The target was the endolytic transglycosylase MltG from an unclassified Clostridium.

Target sequence: DMMIKNFETVLKDVENKKNRTLNTSDIDRVITMASIVEKEAEKDEERGKVAAVFYNRLNKGMKLQSCATVLYTLGVHKDKLYDKDLAAPGPYNTYIVKALPAGPICSPGRKSIEAAIDPPTTKDIYFVSKNDGTHFFTDSYTEFEKVKKQYQGQ

Starting minibinder: DEEEIERIRDEYLRRMEEFFREGSAELEAEGLEEKKKEFKELFELRFERLRSIHIPEQFEHIFFNLAFLFIILARR

Backbone model:
Amino acid sequence: DMMIKNFETVLKDVENKKNRTLNTSDIDRVITMASIVEKEAEKDEERGKVAAVFYNRLNKGMKLQSCATVLYTLGVHKDKLYDKDLAAPGPYNTYIVKALPAGPICSPGRKSIEAAIDPPTTKDIYFVSKNDGTHFFTDSYTEFEKVKKQYQGQ
Amino acid sequence: DEEEIERIRDEYLRRMEEFFREGSAELEAEGLEEKKKEFKELFELRFERLRSIHIPEQFEHIFFNLAFLFIILARR
């Protein structure tokens, strides 16, 4: 179908550029990452940076801590998640598992797949919503906390 | 209710096993032993994960994820 065809097209382009063939396990991880990017990024322009943050976290042994994976674990749509929600058990909850979730949490679009396959190189490991559909990205915890307070009313 | 969720889970587990057997037979018939081993690993992980979740919509998502990966694996 169209989703498989689009994925194969993007995958072949990346494989040709890298002179490598991704194995099925890598493809599984890319689709799973793309599904998180799909839910976390609102603007196409930021999908690459969001993907890069999550990959950087994995490389550093950090939990992804994606609220979208908590909502998926709970099976509900909530405005606000509390500590009890974040502790919900399950193989999809990235506040619990130190890895990608057990599988995709949605059907990712083309732009999210592209971002997951070929993310930009950054050192960023944090992002915080600016409440206008965009995010602030940084590798500094101090800067992250300062901007988070600025935009989320601490 | 919990009893209904278990019934639905068992149905998807059975469908997943059937899909695995059919896909494995197809790969074996084409002499694609390495792909057959990869498919088995994909299947076993999803089978185990399906037993640990409790939201019926996710049963379907895990099944379709396996089917999607099989199609990609078989076409490569």

Every structure and binding outcome here came from computation, with nothing measured experimentally.

## Mutant 1: p.Ile55Arg

Ile55, in a binder loop, rested against the target's Leu74 and Gly75. With arginine there, computed binding went down sharply from the starting design, which remained the current lead. The mutant could not be placed reliably on the target. A long, charged side chain probably suited this nonpolar contact poorly.

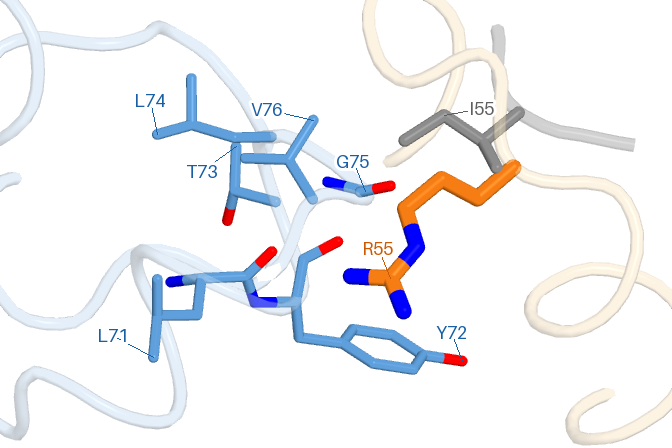
The p.Ile55Arg mutant laid onto the earlier pose, with the old side chain gray, the new one orange and target residues Leu71 to Val76 blue. In every panel, a dashed line is a polar contact in that particular model; the discussion ignores those that don't recur across predictions.

## Mutant 2: p.Leu69Phe

Leu69, on binder helix 3, packed against target Asp28. The phenylalanine mutant ranked worse than the current lead. Its placement was uncertain, but a rigid ring may have been too bulky here.

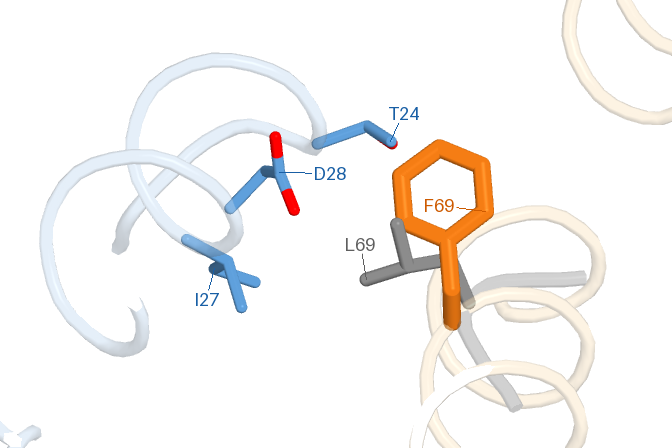
The p.Leu69Phe substitution beside target Thr24, Ile27 and Asp28.

## Mutant 3: p.Ile62Lys and p.Arg76Tyr

Ile62 on binder helix 3 only grazed target Tyr92. The binder's terminal Arg76 formed a salt bridge with target Glu15, hydrogen-bonded to the Leu22 backbone and lay against Ile27. Together, the substitutions were computed to be strongly unfavorable. No dependable pose emerged. Losing the salt bridge was a plausible cause, though the lysine could have contributed.

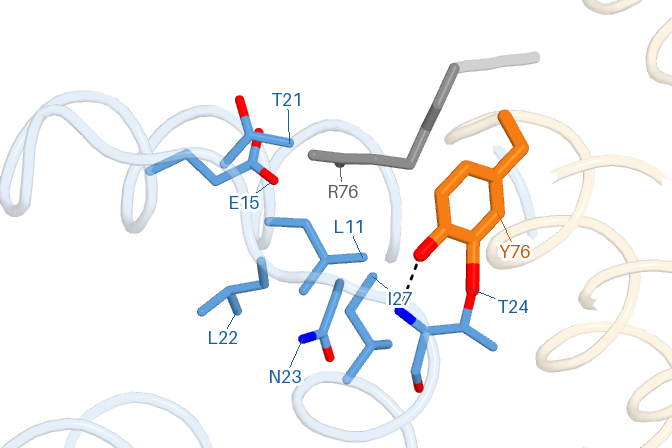
The p.Arg76Tyr substitution with target residues including Glu15, Leu22 and Ile27.

## Mutant 4: p.Leu69Ala

This substitution trimmed binder Leu69, which leaned on target Asp28, to a methyl group. Computed binding went down, and the new contacts were unclear. Since both larger and smaller residues had lost ground, leucine's size and shape seemed to matter.

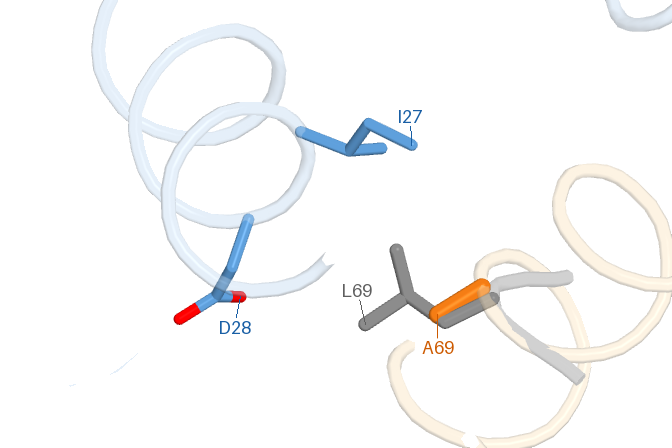
The p.Leu69Ala substitution near target Ile27 and Asp28.

## Mutant 5: p.Asn65Leu and p.Arg76Lys

Asn65 on binder helix 3 touched target Pro104, while binder Arg76 engaged target Glu15, Leu22 and Ile27. The pair ranked far worse, without a trustworthy pose. Lysine kept the charge but perhaps lacked arginine's reach and hydrogen-bonding geometry, and leucine removed a polar group. Either could have been responsible.

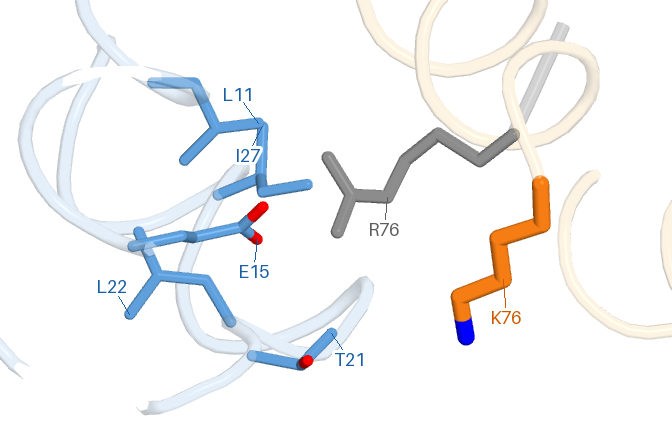
The p.Arg76Lys substitution with target residues including Glu15, Leu22 and Ile27.

## Mutant 6: p.Arg49Val and p.Ile72Val

Binder Arg49 on helix 2 contacted target Ala102, and binder Ile72 on helix 3 contacted target Ile27. Computed binding fell steeply with valine at both. The complex was poorly defined, but the shorter side chains may have failed to reach their partners.

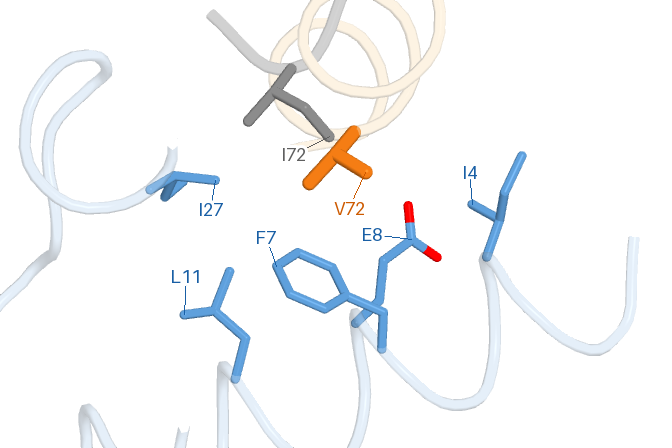
The p.Ile72Val substitution among target Ile4, Phe7, Glu8, Leu11 and Ile27.

## Mutant 7: p.Leu42Tyr and p.Arg75Asn

Leu42 on binder helix 2 sat against target Thr24, and Arg75 on binder helix 3 formed a salt bridge with target Glu8. This combination was computed to be unfavorable and gave no reliable contacts. Short, neutral asparagine could not preserve the ion pair, a possible cost that could not be separated from tyrosine's added bulk.

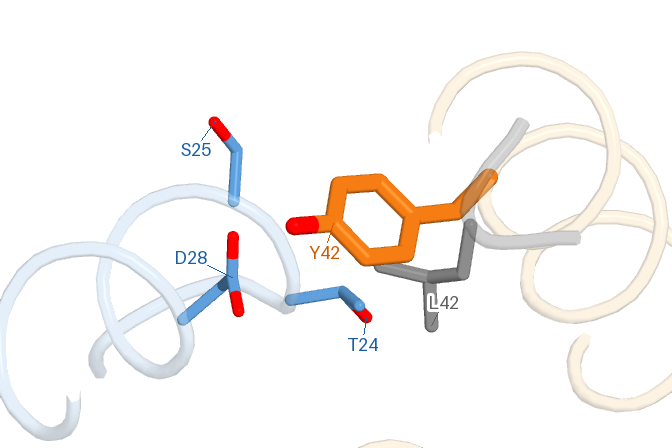
The p.Leu42Tyr substitution beside target Thr24, Ser25 and Asp28.

## Mutant 8: p.Glu38Asp and p.Ile62His

Binder Glu38 on helix 2 and Ile62 on helix 3 merely brushed target Thr24 and Tyr92, respectively. The mutant ranked worse, and its pose was uncertain. Such marginal contacts did not explain the loss.

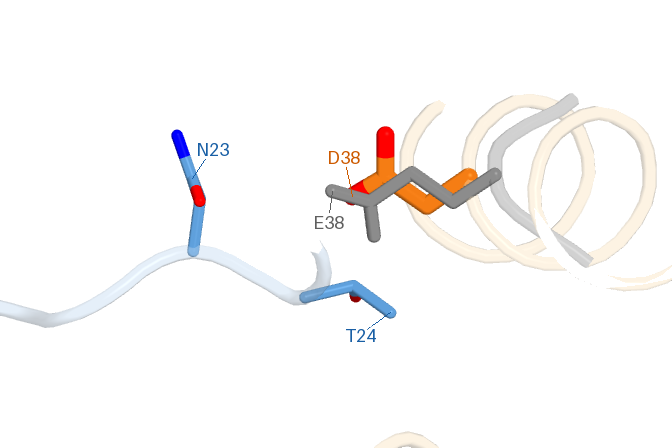
The p.Glu38Asp substitution near target Asn23 and Thr24.

## Mutant 9: p.Glu38Lys and p.Arg46Met

On binder helix 2, Glu38 skimmed target Thr24 and Arg46 made a salt bridge to target Asp28. Replacing both sent computed binding down. No convincing arrangement was predicted. Methionine's inability to pair with aspartate may have mattered, as may the charge reversal at position 38.

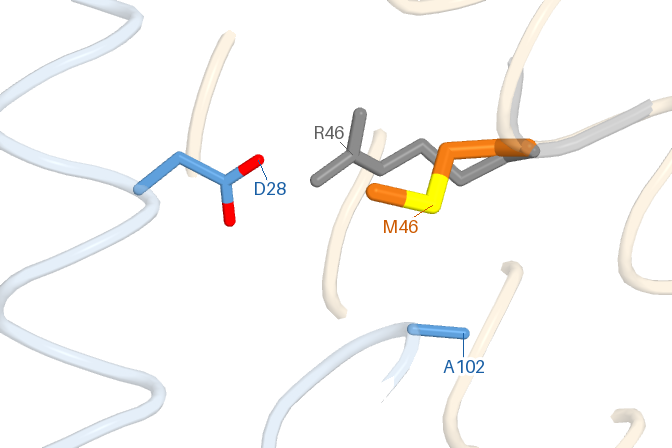
The p.Arg46Met substitution laid onto the earlier pose, with target Asp28 and Ala102.

## Mutant 10: p.Arg46Glu and p.Leu69Phe

Binder Arg46 and Leu69 both met target Asp28, through charge and packing respectively. The double mutant ranked far worse and could not be positioned with confidence. Phenylalanine alone had cost less, suggesting that glutamate added a penalty by turning attraction to Asp28 into repulsion.

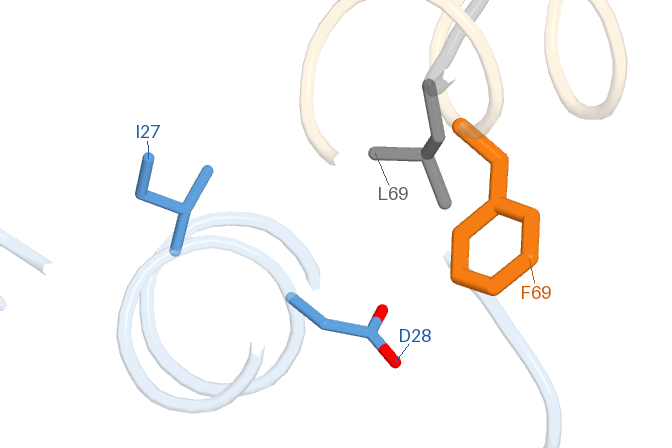
The p.Leu69Phe substitution next to target Ile27 and Asp28.

## Mutant 11: p.Ile55Gln and p.Leu69Asn

Binder Ile55 lay against target Leu74 and Gly75, and binder Leu69 against target Asp28. Two amides in their place were computed to be highly unfavorable, leaving the pose unresolved. Polar groups are costly to bury without hydrogen-bond partners, which may have hurt at either site.

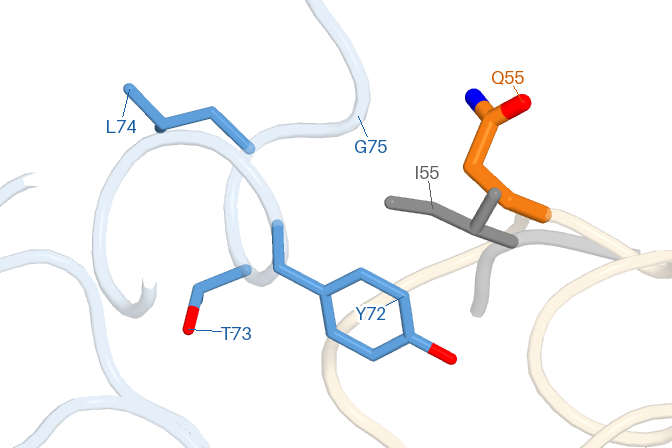
The p.Ile55Gln substitution laid onto the earlier pose, with target Tyr72 to Gly75.

## Mutant 12: p.His61Asp and p.Phe68Met

On binder helix 3, His61 packed against and hydrogen-bonded to target Tyr72, while Phe68 contacted target Ile4 and Ile31. Computed binding went far down. New contacts could not be assigned, but losing either ring could have loosened the packing.

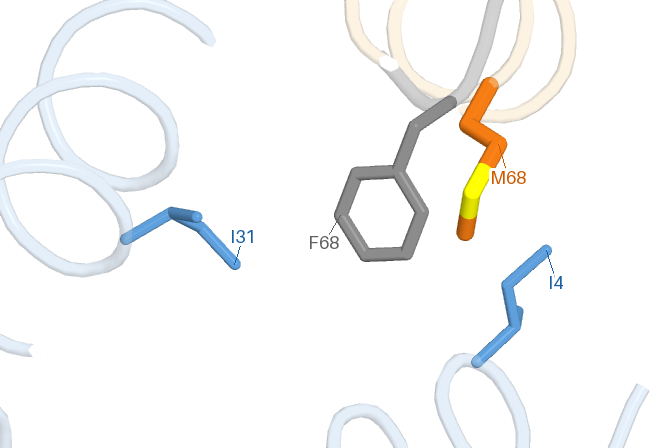
The p.Phe68Met substitution laid onto the earlier pose, with target Ile4 and Ile31.

## Mutant 13: p.Arg49Met and p.Phe68Met

Binder Arg49 touched target Ala102, and binder Phe68 covered target Ile4 and Ile31. With two methionines, the design ranked far worse than the current lead, still the starting sequence, and had no credible pose. Both mutants carrying Met68 had suffered heavily, hinting that the aromatic ring mattered, although neither isolated it.

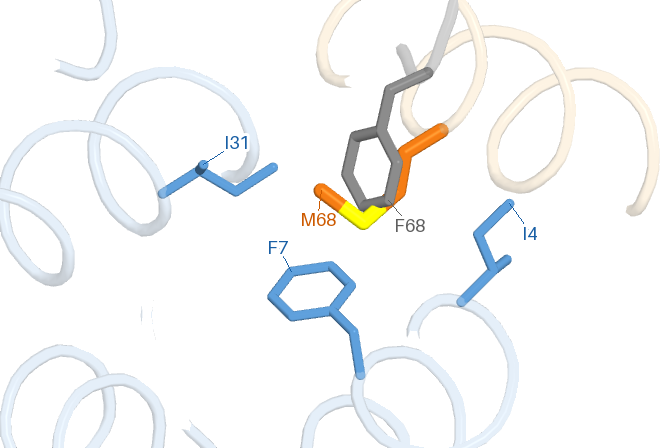
The p.Phe68Met substitution near target Ile4, Phe7 and Ile31.

## Mutant 14: p.Asn65Tyr and p.Ile71Lys

On binder helix 3, Asn65 rested on target Pro104 and Ile71 on target Ile4. Computed binding went up sharply, and both substitutions were carried forward in the new current lead.

Tyr65 packed against target Asp28, Ile31, Gly103 and Pro104, and hydrogen-bonded to the side chain and backbone of Asp28. Lys71 made no persistent contact. Elsewhere, binder Glu38 and Arg46 gained hydrogen bonds to the target backbone at Thr24 and Ala102, respectively, while binder His61 and Ile72 lost their packing against target Tyr72 and Ile27.

Tyrosine plausibly filled a partly nonpolar space with its ring while offering Asp28 a hydroxyl. Neither substitution was tested alone, however, so the gain belonged to the pair.

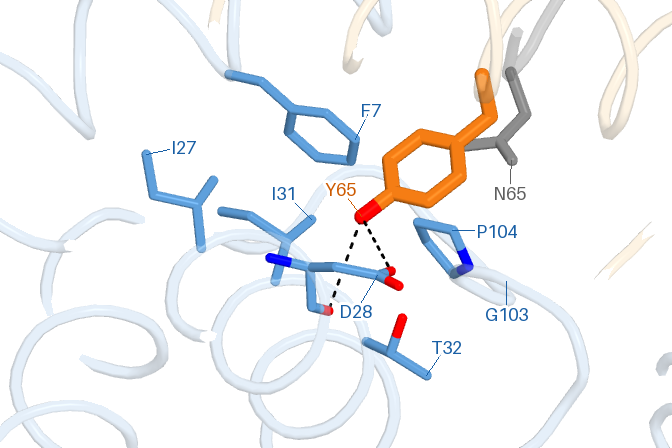
The p.Asn65Tyr substitution among target residues including Asp28, Ile31, Gly103 and Pro104.

## Mutant 15: p.Arg46Lys

In the current lead, binder Arg46 formed a salt bridge with target Asp28 and a hydrogen bond to the Ala102 backbone. Computed binding was essentially unchanged with lysine, so arginine stayed.

Lys46 preserved both interactions. Binder Glu38 gained a hydrogen bond to target Thr24, binder Ile53 gained packing against target Tyr92, and binder Arg49 traded packing against target Pro91 for a hydrogen bond to its backbone. Positive charge at position 46 seemed more important than which residue supplied it.

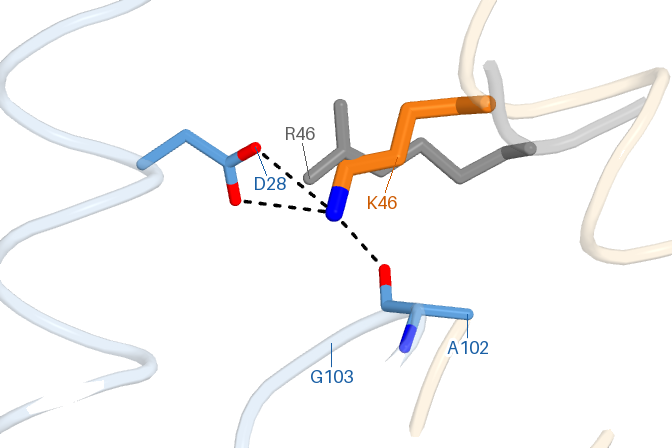
The p.Arg46Lys substitution with target Asp28, Ala102 and Gly103.

## Mutant 16: p.Gln58His

Gln58, on helix 3 of the current lead, hydrogen-bonded to the target's Tyr72 backbone and packed against Tyr72 and Tyr92. The histidine mutant ranked better and became the current lead.

His58 kept only the packing against Tyr72, and the binder shifted. Its Leu45 now touched target Ala102, and its Arg49 packed against target Tyr72 and hydrogen-bonded to that backbone. Binder Glu38 and Arg46 lost their hydrogen bonds to the target backbone, and binder Leu42 left target Thr24. Histidine itself gained no contact, so the benefit probably came from this reseating.

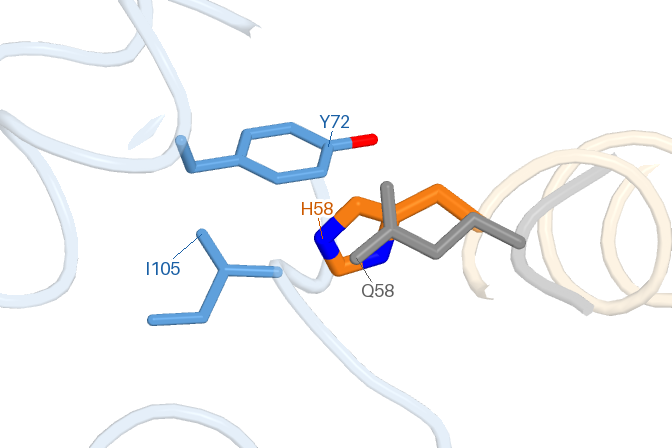
The p.Gln58His substitution near target Tyr72 and Ile105, with the old binder laid onto the new pose.

## What the predictions favored

The best design carried p.Gln58His, p.Asn65Tyr and p.Ile71Lys. It ranked far better than the start and had a confidently predicted interface.

Final sequence: DEEEIERIRDEYLRRMEEFFREGSAELEAEGLEEKKKEFKELFELRFERLRSIHIPEHFEHIFFYLAFLFKILARR

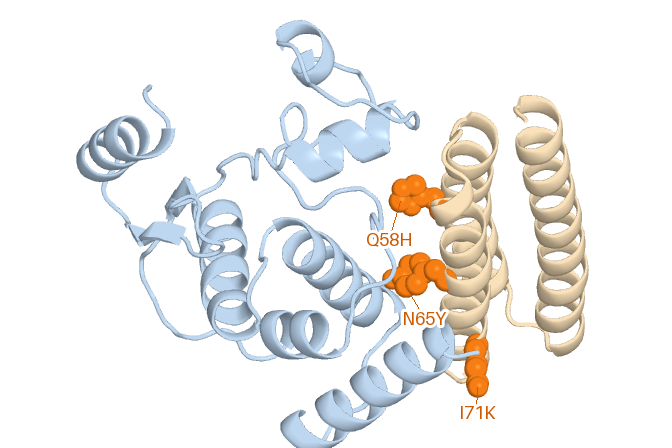
The whole final complex, with the target pale blue, the binder pale orange and the side chains that differ from the start as orange spheres.

The predictions favored aromatic residues along binder helix 3. Tyr65 packed among target Phe7, Ile31 and Pro104 while hydrogen-bonding to Asp28. Binder Phe68 lay against target Phe7, Glu8 and Ile27, and binder Phe64 against target Asp1 and Ile4. The binder's His58 and Arg49 engaged target Tyr72, and its His61 touched target Met3 and Cys106. Aliphatic side chains completed the packing, with binder Ile55 on target Gly75 and Val76, Leu69 on target Thr24, and Ile72 on target Leu11.

They also favored positive charges opposite the target's acids. Arginine or lysine at binder position 46 served target Asp28, and in the final pose binder Lys71 and Arg75 paired with target Glu8 and Glu15, respectively.

The clearest things to avoid, judged on the starting design, were arginine at binder position 55 and phenylalanine or alanine at 69. An acid at 46, methionine at 68 and replacement of Arg49 or Arg76 were also computed to be unfavorable, though only ever alongside another substitution.